# Mutating a minibinder against a Bdellovibrio NTF2-like domain

A tryptophan on a helix is the landmark of this site on the YchJ-like middle NTF2-like domain-containing protein from Bdellovibrio. The site also includes other aromatic residues, a strand with accessible backbone and a run of acidic side chains.

Target sequence: MKCPCGSEKTYSECCGPYHSGKALAPTAEALMRSRYSAFAKNQMEYLRDTTDPQTLDLIDEDANKEWAERAKFLKLEIVKAEEKGTKGTVEFKAFYTVDDEEYVHHEVSTFRKQAGEWFFKSGKIKSEKTK

Starting binder, 78 residues: MPLSEEEAKEKLKELMIEYLGMLPFSRIPAFVAKMLSRSEAKELIELIENNKDSLSEHELAKKFVETHKRLREERRRQ

Here is the predicted structure of the unmutated complex.
């Protein structure tokens, strides 16, 4: 089964090991892709466990479940991924539907590495378009 | 002239894009707006507009999350 993150690898060869805890995502991009596929596969614990402690109070797991149940993930495009020391950014476009309406979400997400592990910190939305 | 449902949802999305970058991916503005009634969207619009100049980005995001949770719980009880 191809990984929902759009890498063209199977799930077991791509994000599966991160979700099971067998490996840590080695880069900010790998973490971002693994979180995207976690939404698609309803891996709520993984999403919580990969969120920066400083922003844990912003998590709403019921909202995450609702998103995971209602959205159909079409494709993920990585525009740019950069790392500088313990900081990472990933600019991406997520293509999805809700109730057969197509949307494009364009974001630059910020990640922080702590003790060798990457965490999602925040995002800056560049655009949110209905197609 | 009060905002139509579509106008309120579009306004809310614009405000979320501009002010709520701290929220995780699951709070995509288009999805949030789709799930809300006009009155719920208006309440969140007012929350952002009344607080965007006095609260930090994190504090505003937290208030948004708390209010959004409450609205979802109220909807489920109906």
């Amino acid at each position: 089964m191809k990984c929902p993150c759009g890498s063209e690898k199977t799930y077991s060869e791509c994000c599966g090991p991160y979700h099971s805890g067998k490996a840590l995502a080695p880069t900010a991009e790998a973490l971002m892709r693994s979180r995207y596929s976690a939404f698609a596969k309803n891996q709520m614990e993984y999403l919580r466990d990969t969120t920066d402690p400083q922003t844990l109070d912003l998590i709403d797991e019921d909202a995450n479940k609702e998103w995971a149940e209602r959205a159909k993930f079409l494709k993920l495009e990585i525009v740019k991924a950069e790392e500088k020391g313990t900081k990472g950014t990933v600019e991406f476009k997520a293509f999805y539907t809700v109730d057969d309406e197509e949307y494009v979400h364009h974001e630059v997400s910020t990640f922080r590495k702590q003790a060798g592990e990457w965490f999602f910190k925040s995002g800056k939305i560049k655009s949110e378009k209905t197609k | 002239m009060p905002l139509s449902e579509e106008e309120a949802k579009e306004k809310l999305k614009e405000l979320m894009i501009e002010y709520l970058g701290m929220l995780p991916f699951s709070r995509i503005p288009a999805f949030v707006a789709k799930m809300l009634s006009r009155s719920e969207a208006k309440e969140l619009i007012e929350l952002i507009e009344n607080n965007k100049d006095s609260l930090s980005e994190h504090e505003l995001a937290k208030k948004f999350v708390e209010t959004h949770k409450r609205l979802r719980e109220e909807r489920r009880r109906q």

All structures and binding outcomes described here were computed, not measured.

At the start, a binder loop set Phe25 and Ile28 against that tryptophan, target Trp67, and its aromatic neighbours. The binder's first helix met the target strand at Gly123 and Ile125, its second helix placed Phe31 against target Trp67 and Arg70, and its fourth ran along target Asp57, Leu58, Asp60 and Asp62. Each trial mutated the best binder so far, called the working design.

## Trial 1: Val65→Phe

Val65→Phe was likely a setback for predicted binding. In the binder's fourth helix, valine had rested against target Leu58, whereas phenylalanine found no stable partner, and binder Lys69 lost touch with target Asp60. The larger side chain may have changed how the helix sat. The starting binder remained the working design.

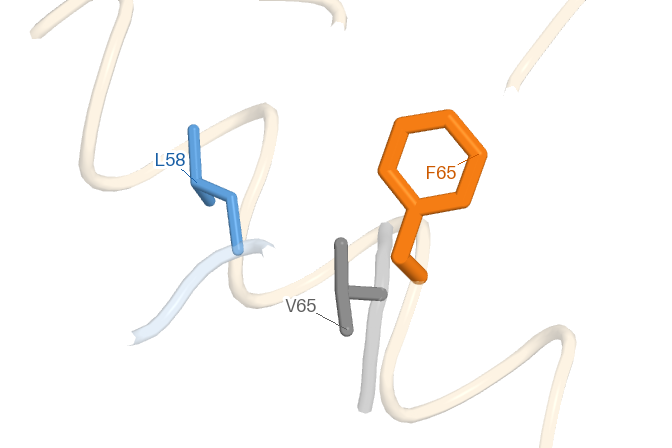
Val65→Phe beside target Leu58, with the old side chain gray, the new one orange and target residues blue. These views use one predicted model apiece and draw its polar contacts as dashes; only those that persist from model to model count as bonds in the text.

## Trial 2: Gly21→Ala + Ile28→Asn + His58→Gln

The Gly21→Ala + Ile28→Asn + His58→Gln variant was predicted to bind more weakly than the working design. Binder Asn28 hydrogen-bonded to target Tyr96, His105 and Glu128, but Ala21 lacked glycine's backbone bond to target Gly123, and Gln58 lacked histidine's bond to target Asp57. A buried amide must shed water, so new hydrogen bonds need not bring a net gain. No single cause was isolated, and all three mutations were dropped.

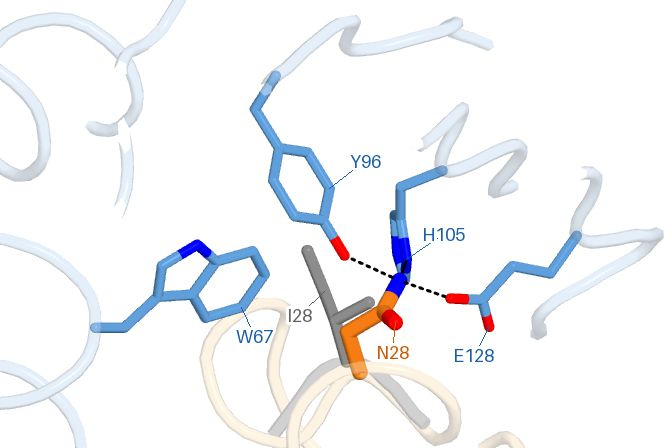
Ile28→Asn among target Trp67, Tyr96, His105 and Glu128.

## Trial 3: Gly21→Ala + Pro24→Gly + Phe31→Tyr

Modelled on the target, Gly21→Ala + Pro24→Gly + Phe31→Tyr was a probable improvement. Binder Ala21 now made its backbone hydrogen bond to target Ile125. Binder Phe25 reached target Phe73 and gained a backbone bond to Glu107, while Tyr31 kept the old ring's contacts with target Trp67, Arg70 and Val98.

Exchanging rigid proline for flexible glycine may have let the loop settle against the strand, although the three effects could not be separated. All three mutations entered the working design.

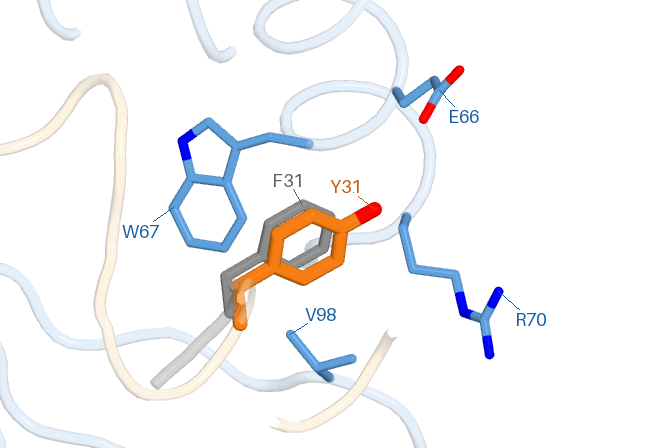
Phe31→Tyr with target Glu66, Trp67, Arg70 and Val98.

## Trial 4: Tyr31→Ile + Val65→Phe + Arg72→Phe

The binder was altered by Tyr31→Ile + Val65→Phe + Arg72→Phe, and its predicted grip loosened sharply. Binder Ile31 still touched target Trp67 but missed Arg70. In the fourth helix, uncharged Phe72 could not replace arginine's salt bridges to target Asp60 and Glu66. Binder Phe65 did contact target Leu58, Ile59 and Asp60 this time, apparently without making up for those losses. The set was discarded.

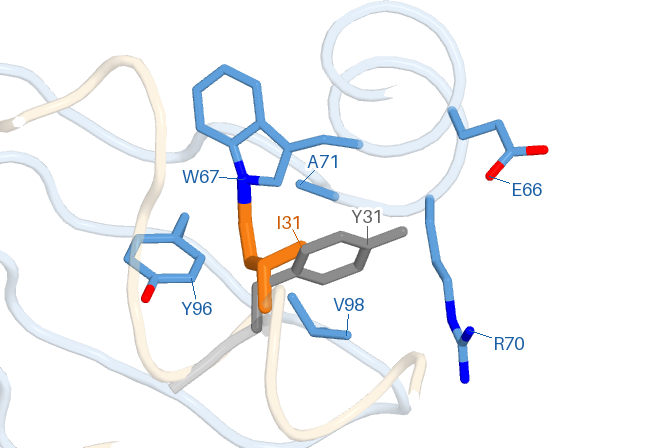
Tyr31→Ile with target Trp67, Arg70, Tyr96 and Val98.

## Trial 5: Arg27→Lys + Tyr31→Arg + Arg76→Lys

Arg27→Lys + Tyr31→Arg + Arg76→Lys was likely a large setback for computed binding. Binder Arg31 hydrogen-bonded to the backbone of target Ala63 but gave up Arg70 and Val98; a positive charge plausibly suited that neighbourhood less than a ring did. Binder Lys27 gained a salt bridge to target Asp60, Lys76 stayed peripheral, and Arg72 lost its bridge to target Glu66. Nothing was carried forward.

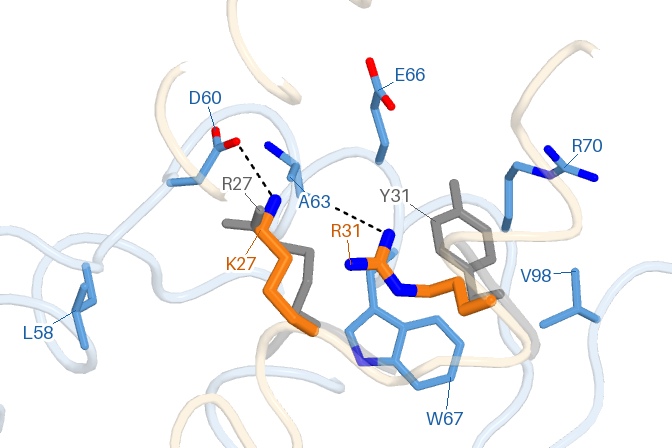
Tyr31→Arg and Arg27→Lys with target Asp60, Ala63, Trp67 and Arg70.

## Trial 6: Tyr31→Ile + Lys34→Val + Arg72→Lys

The Tyr31→Ile + Lys34→Val + Arg72→Lys variant was modelled as a far weaker binder than the working design. Binder Ile31 again missed target Arg70. One turn along, Val34 forfeited lysine's salt bridges to target Asp99 and Glu101. Binder Lys72 kept arginine's charge but neither of its bridges, a reminder that these two residues differ in reach and geometry. The working design stood.

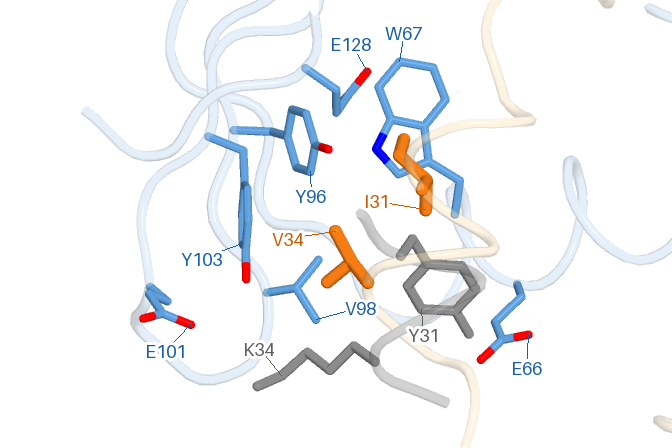
Tyr31→Ile and Lys34→Val with target Trp67, Tyr96, Glu101 and Tyr103.

## Trial 7: Arg27→Tyr

Against the target, Arg27→Tyr was computed to be a probable wash. Arginine in this binder loop position had only grazed target Leu58, Asp60 and Ala63, and tyrosine did much the same, so there seemed little to lose. Arginine was retained.

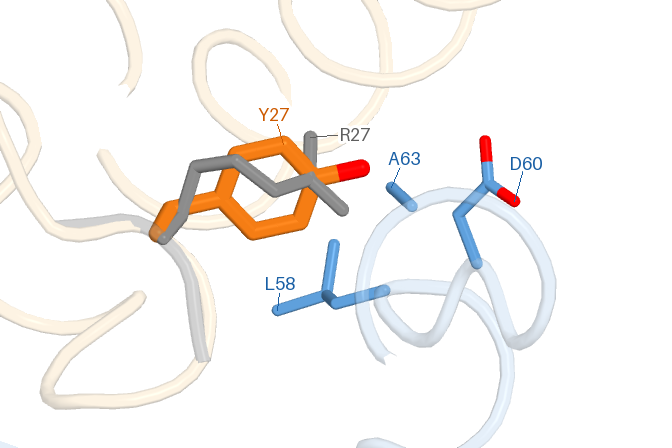
Arg27→Tyr near target Leu58, Asp60 and Ala63.

## Trial 8: Ile17→Gly + Ile28→Phe + Arg72→Lys

With Ile17→Gly + Ile28→Phe + Arg72→Lys, the binder's expected hold became much looser. Binder Phe28 kept its aromatic partners but lost target Glu128, and Lys72 bridged only to target Asp60. Backbone bonds from binder Ala21 and Met22 to the target strand both vanished, perhaps because glycine destabilized the first helix. None of these mutations was kept.

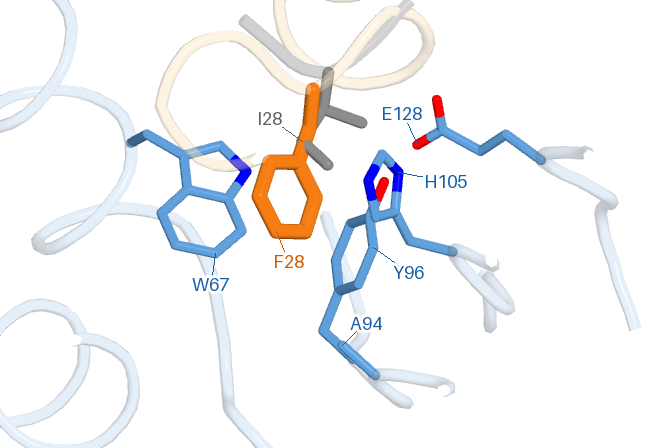
Ile28→Phe among target Trp67, Ala94, Tyr96, His105 and Glu128.

## Trial 9: Leu23→Ala

Leu23→Ala was a likely setback in the predictions. At the end of the binder's first helix, leucine had leaned on target Leu58, a contact the short alanine lost. The backbone bond from binder Ala21 to target Ile125 also went, suggesting that leucine helped position the helix. Leucine stayed.

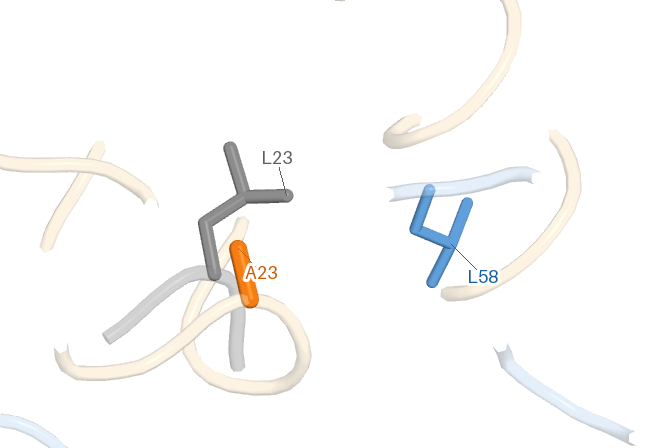
Leu23→Ala beside target Leu58.

## Trial 10: Arg27→Glu

The Arg27→Glu variant was predicted to be a weaker binder than the working design. Glutamate put a negative charge near target Asp60, and binder Ala21 again lost its strand bond. Since tyrosine had been tolerated here, repulsion was a better explanation than the loss of arginine itself. The mutation was dropped.

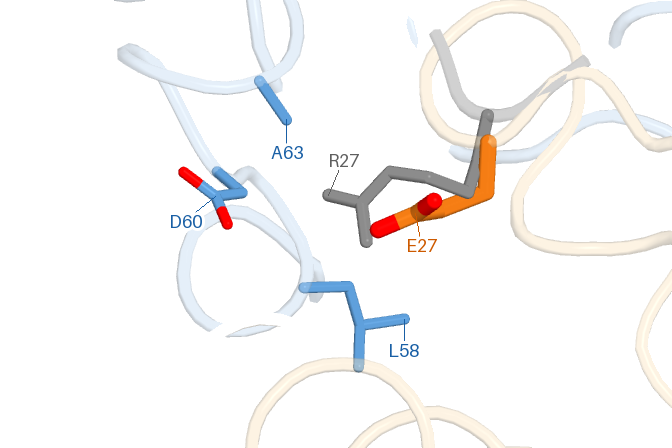
Arg27→Glu near target Leu58, Asp60 and Ala63.

## Trial 11: Gly24→Ala + Arg27→Tyr + Ser39→Glu

On the target, Gly24→Ala + Arg27→Tyr + Ser39→Glu probably impaired modelled binding. Binder Ala24 pressed against target Glu107 and Gly123, while Ala21 lost its strand bond and Phe25 lost target Phe73. Binder Tyr27 had been neutral alone and Glu39 made no lasting target contact, so the added methyl at position 24 was the main suspect, though unproven. The set was not adopted.

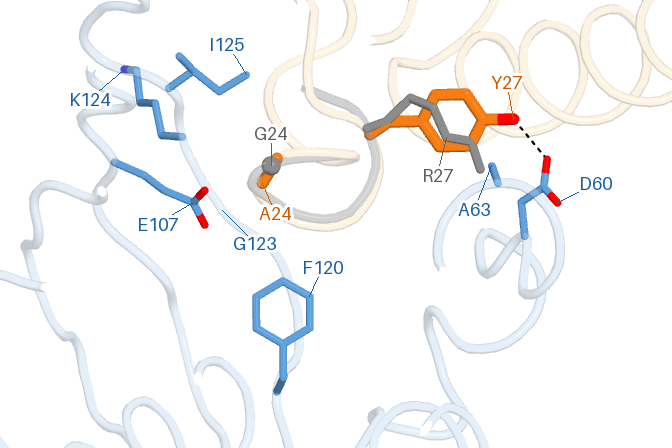
Gly24→Ala and Arg27→Tyr with target Asp60, Ala63, Glu107 and Gly123.

## Trial 12: Gly24→Ser + Lys62→Gln + Lys69→Ile

The binder received Gly24→Ser + Lys62→Gln + Lys69→Ile, and its computed grip slackened. Binder Ser24 gained a hydrogen bond to target Glu107, but Ala21's strand bond disappeared. Binder Gln62 reduced a salt bridge with target Asp57 to a hydrogen bond, and Ile69 set a nonpolar group against target Asp60. Either loop crowding or lost positive charge could have been responsible. The working design was unchanged.

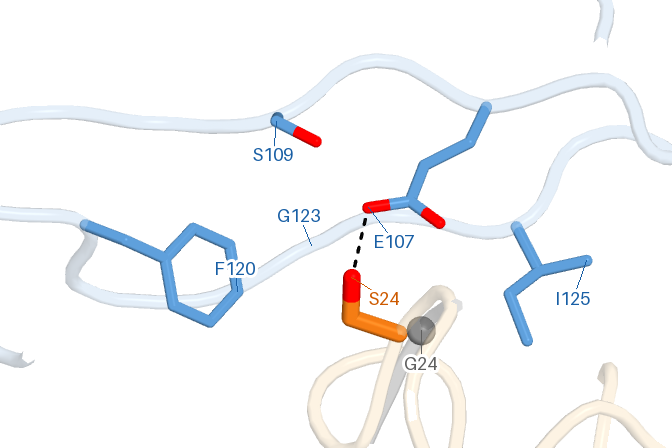
Gly24→Ser with target Glu107, Phe120, Gly123 and Ile125.

## Trial 13: Gly24→Met + Lys34→Arg + His58→Tyr

Gly24→Met + Lys34→Arg + His58→Tyr was likely a step back in predicted affinity. Binder Met24 reached target Met32, Arg35, Tyr36, Phe39 and Phe92, yet Ala21 came away from target Lys124 and Ile125. Binder Arg34 preserved the salt bridges but approached the like-charged target Arg70, while Tyr58 kept the bond to target Asp57. Filling the pocket may have come at the expense of strand pairing. All three were set aside.

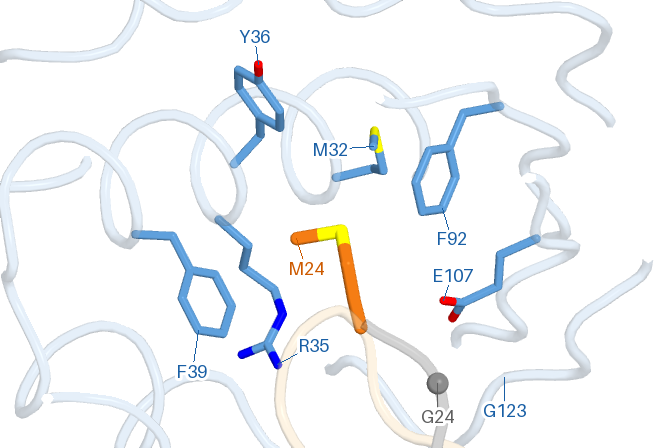
Gly24→Met with target Met32, Arg35, Tyr36, Phe39 and Phe92.

## Trial 14: Leu23→Ile + Phe25→Leu + Arg76→Asn

The Leu23→Ile + Phe25→Leu + Arg76→Asn variant was expected to bind less well than the working design. Binder Leu25 stayed in the aromatic pocket but lost target Phe73, Ala94 and the backbone bond to Glu107, suggesting a poorer fit than the ring's. Binder Ile23 touched more of the target, Asn76 made no steady contact, and Ala21 lost its strand bond. The variant was discarded.

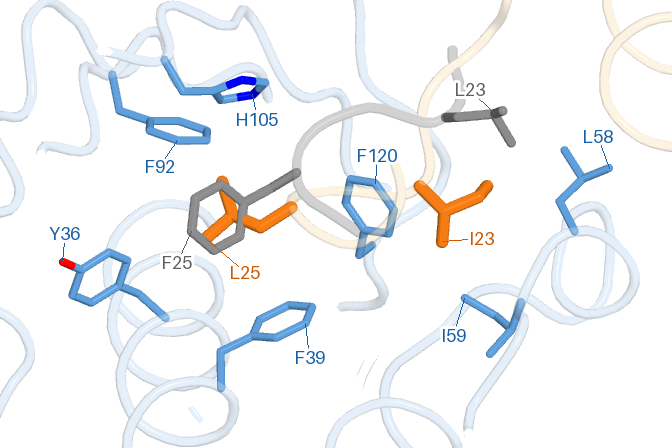
Phe25→Leu and Leu23→Ile with target Tyr36, Phe39, Leu58 and His105.

## Trial 15: Gly24→Thr

Modelled against the target, Gly24→Thr was a probable impairment. Threonine contacted target Ile59 and Phe120, but binder Ala21 and Met22 both lost their backbone bonds to the strand. As a lone mutation, it best supported the inference that a side chain here disturbed strand pairing. Glycine stayed.

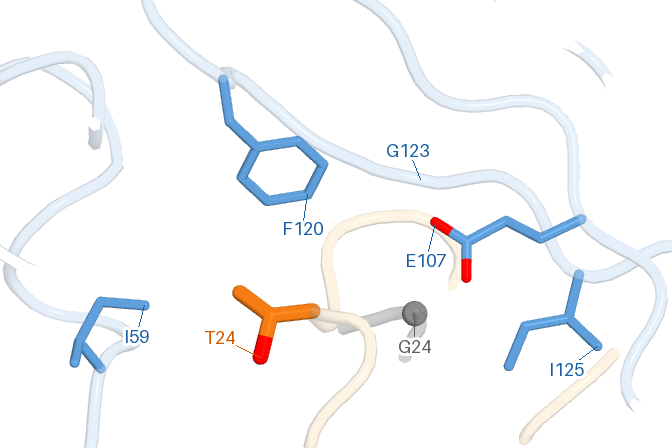
Gly24→Thr with target Ile59, Phe120, Gly123 and Ile125.

## Trial 16: Ile28→Pro

The binder was altered by Ile28→Pro, and its predicted grip tightened. Proline kept only target Trp67 among isoleucine's partners, so its own contacts did not explain the gain. Elsewhere, binder Phe25 traded target Phe92 for Tyr96, Ala30 gained a backbone bond to target Glu128, and Lys69 formed a salt bridge with target Asp60. Proline may have held the loop in a favorable shape. It joined the working design.

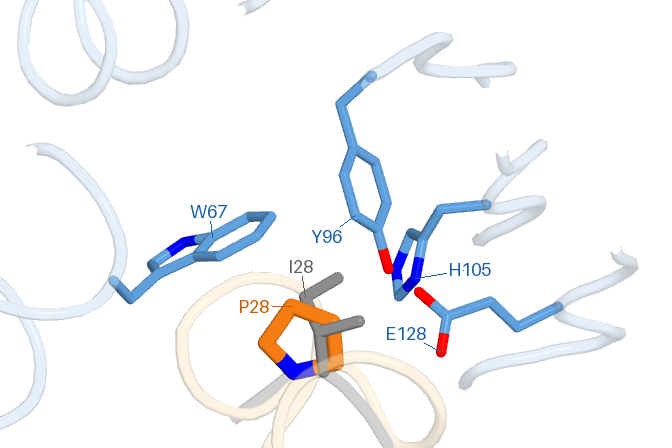
Ile28→Pro among target Trp67, Tyr96, His105 and Glu128.

## Gly21→Ala + Pro24→Gly + Ile28→Pro + Phe31→Tyr

The best design overall carried these four mutations. It was predicted to bind far better than the starting binder, with a confidently modelled interface.

Final sequence: MPLSEEEAKEKLKELMIEYLAMLGFSRPPAYVAKMLSRSEAKELIELIENNKDSLSEHELAKKFVETHKRLREERRRQ

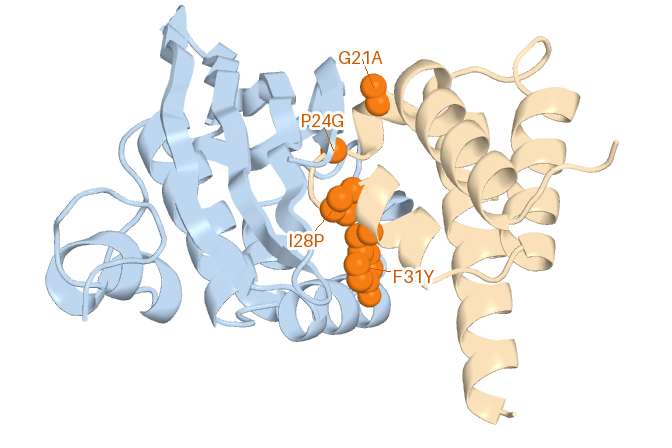
The whole final complex, with the target pale blue, the binder pale orange and side chains that differ from the start as orange spheres.

## What this target wants from a binder

The predictions favored an aromatic anchor on a precisely shaped loop. Binder Phe25 sat among target Tyr36, Phe39, Trp67, Phe73, Tyr96 and His105, with glycine at binder position 24 and proline at 28. Just before the loop, binder Leu23 covered target Leu58, while Ala21 and Met22 paired their backbones with target Ile125 and Gly123. Most variants that fell behind after trial 3 had lost the Ala21 bond.

Around this core, the predictions favored a ring at binder position 31, against target Trp67 and Arg70, and positive side chains facing the target's acids: Lys34 toward Glu101, Lys62 toward Asp57, Lys69 toward Asp60, and Arg72 toward Asp60 and Glu66. Every large predicted loss replaced binder Tyr31 or Arg72, though always alongside other mutations.

Single mutations argued against alanine at binder position 23, threonine at 24, glutamate at 27 and phenylalanine at 65, and every other variant that replaced Gly24 also fared worse. Extra side-chain contacts did not improve predicted binding when backbone pairing with the target strand was given up.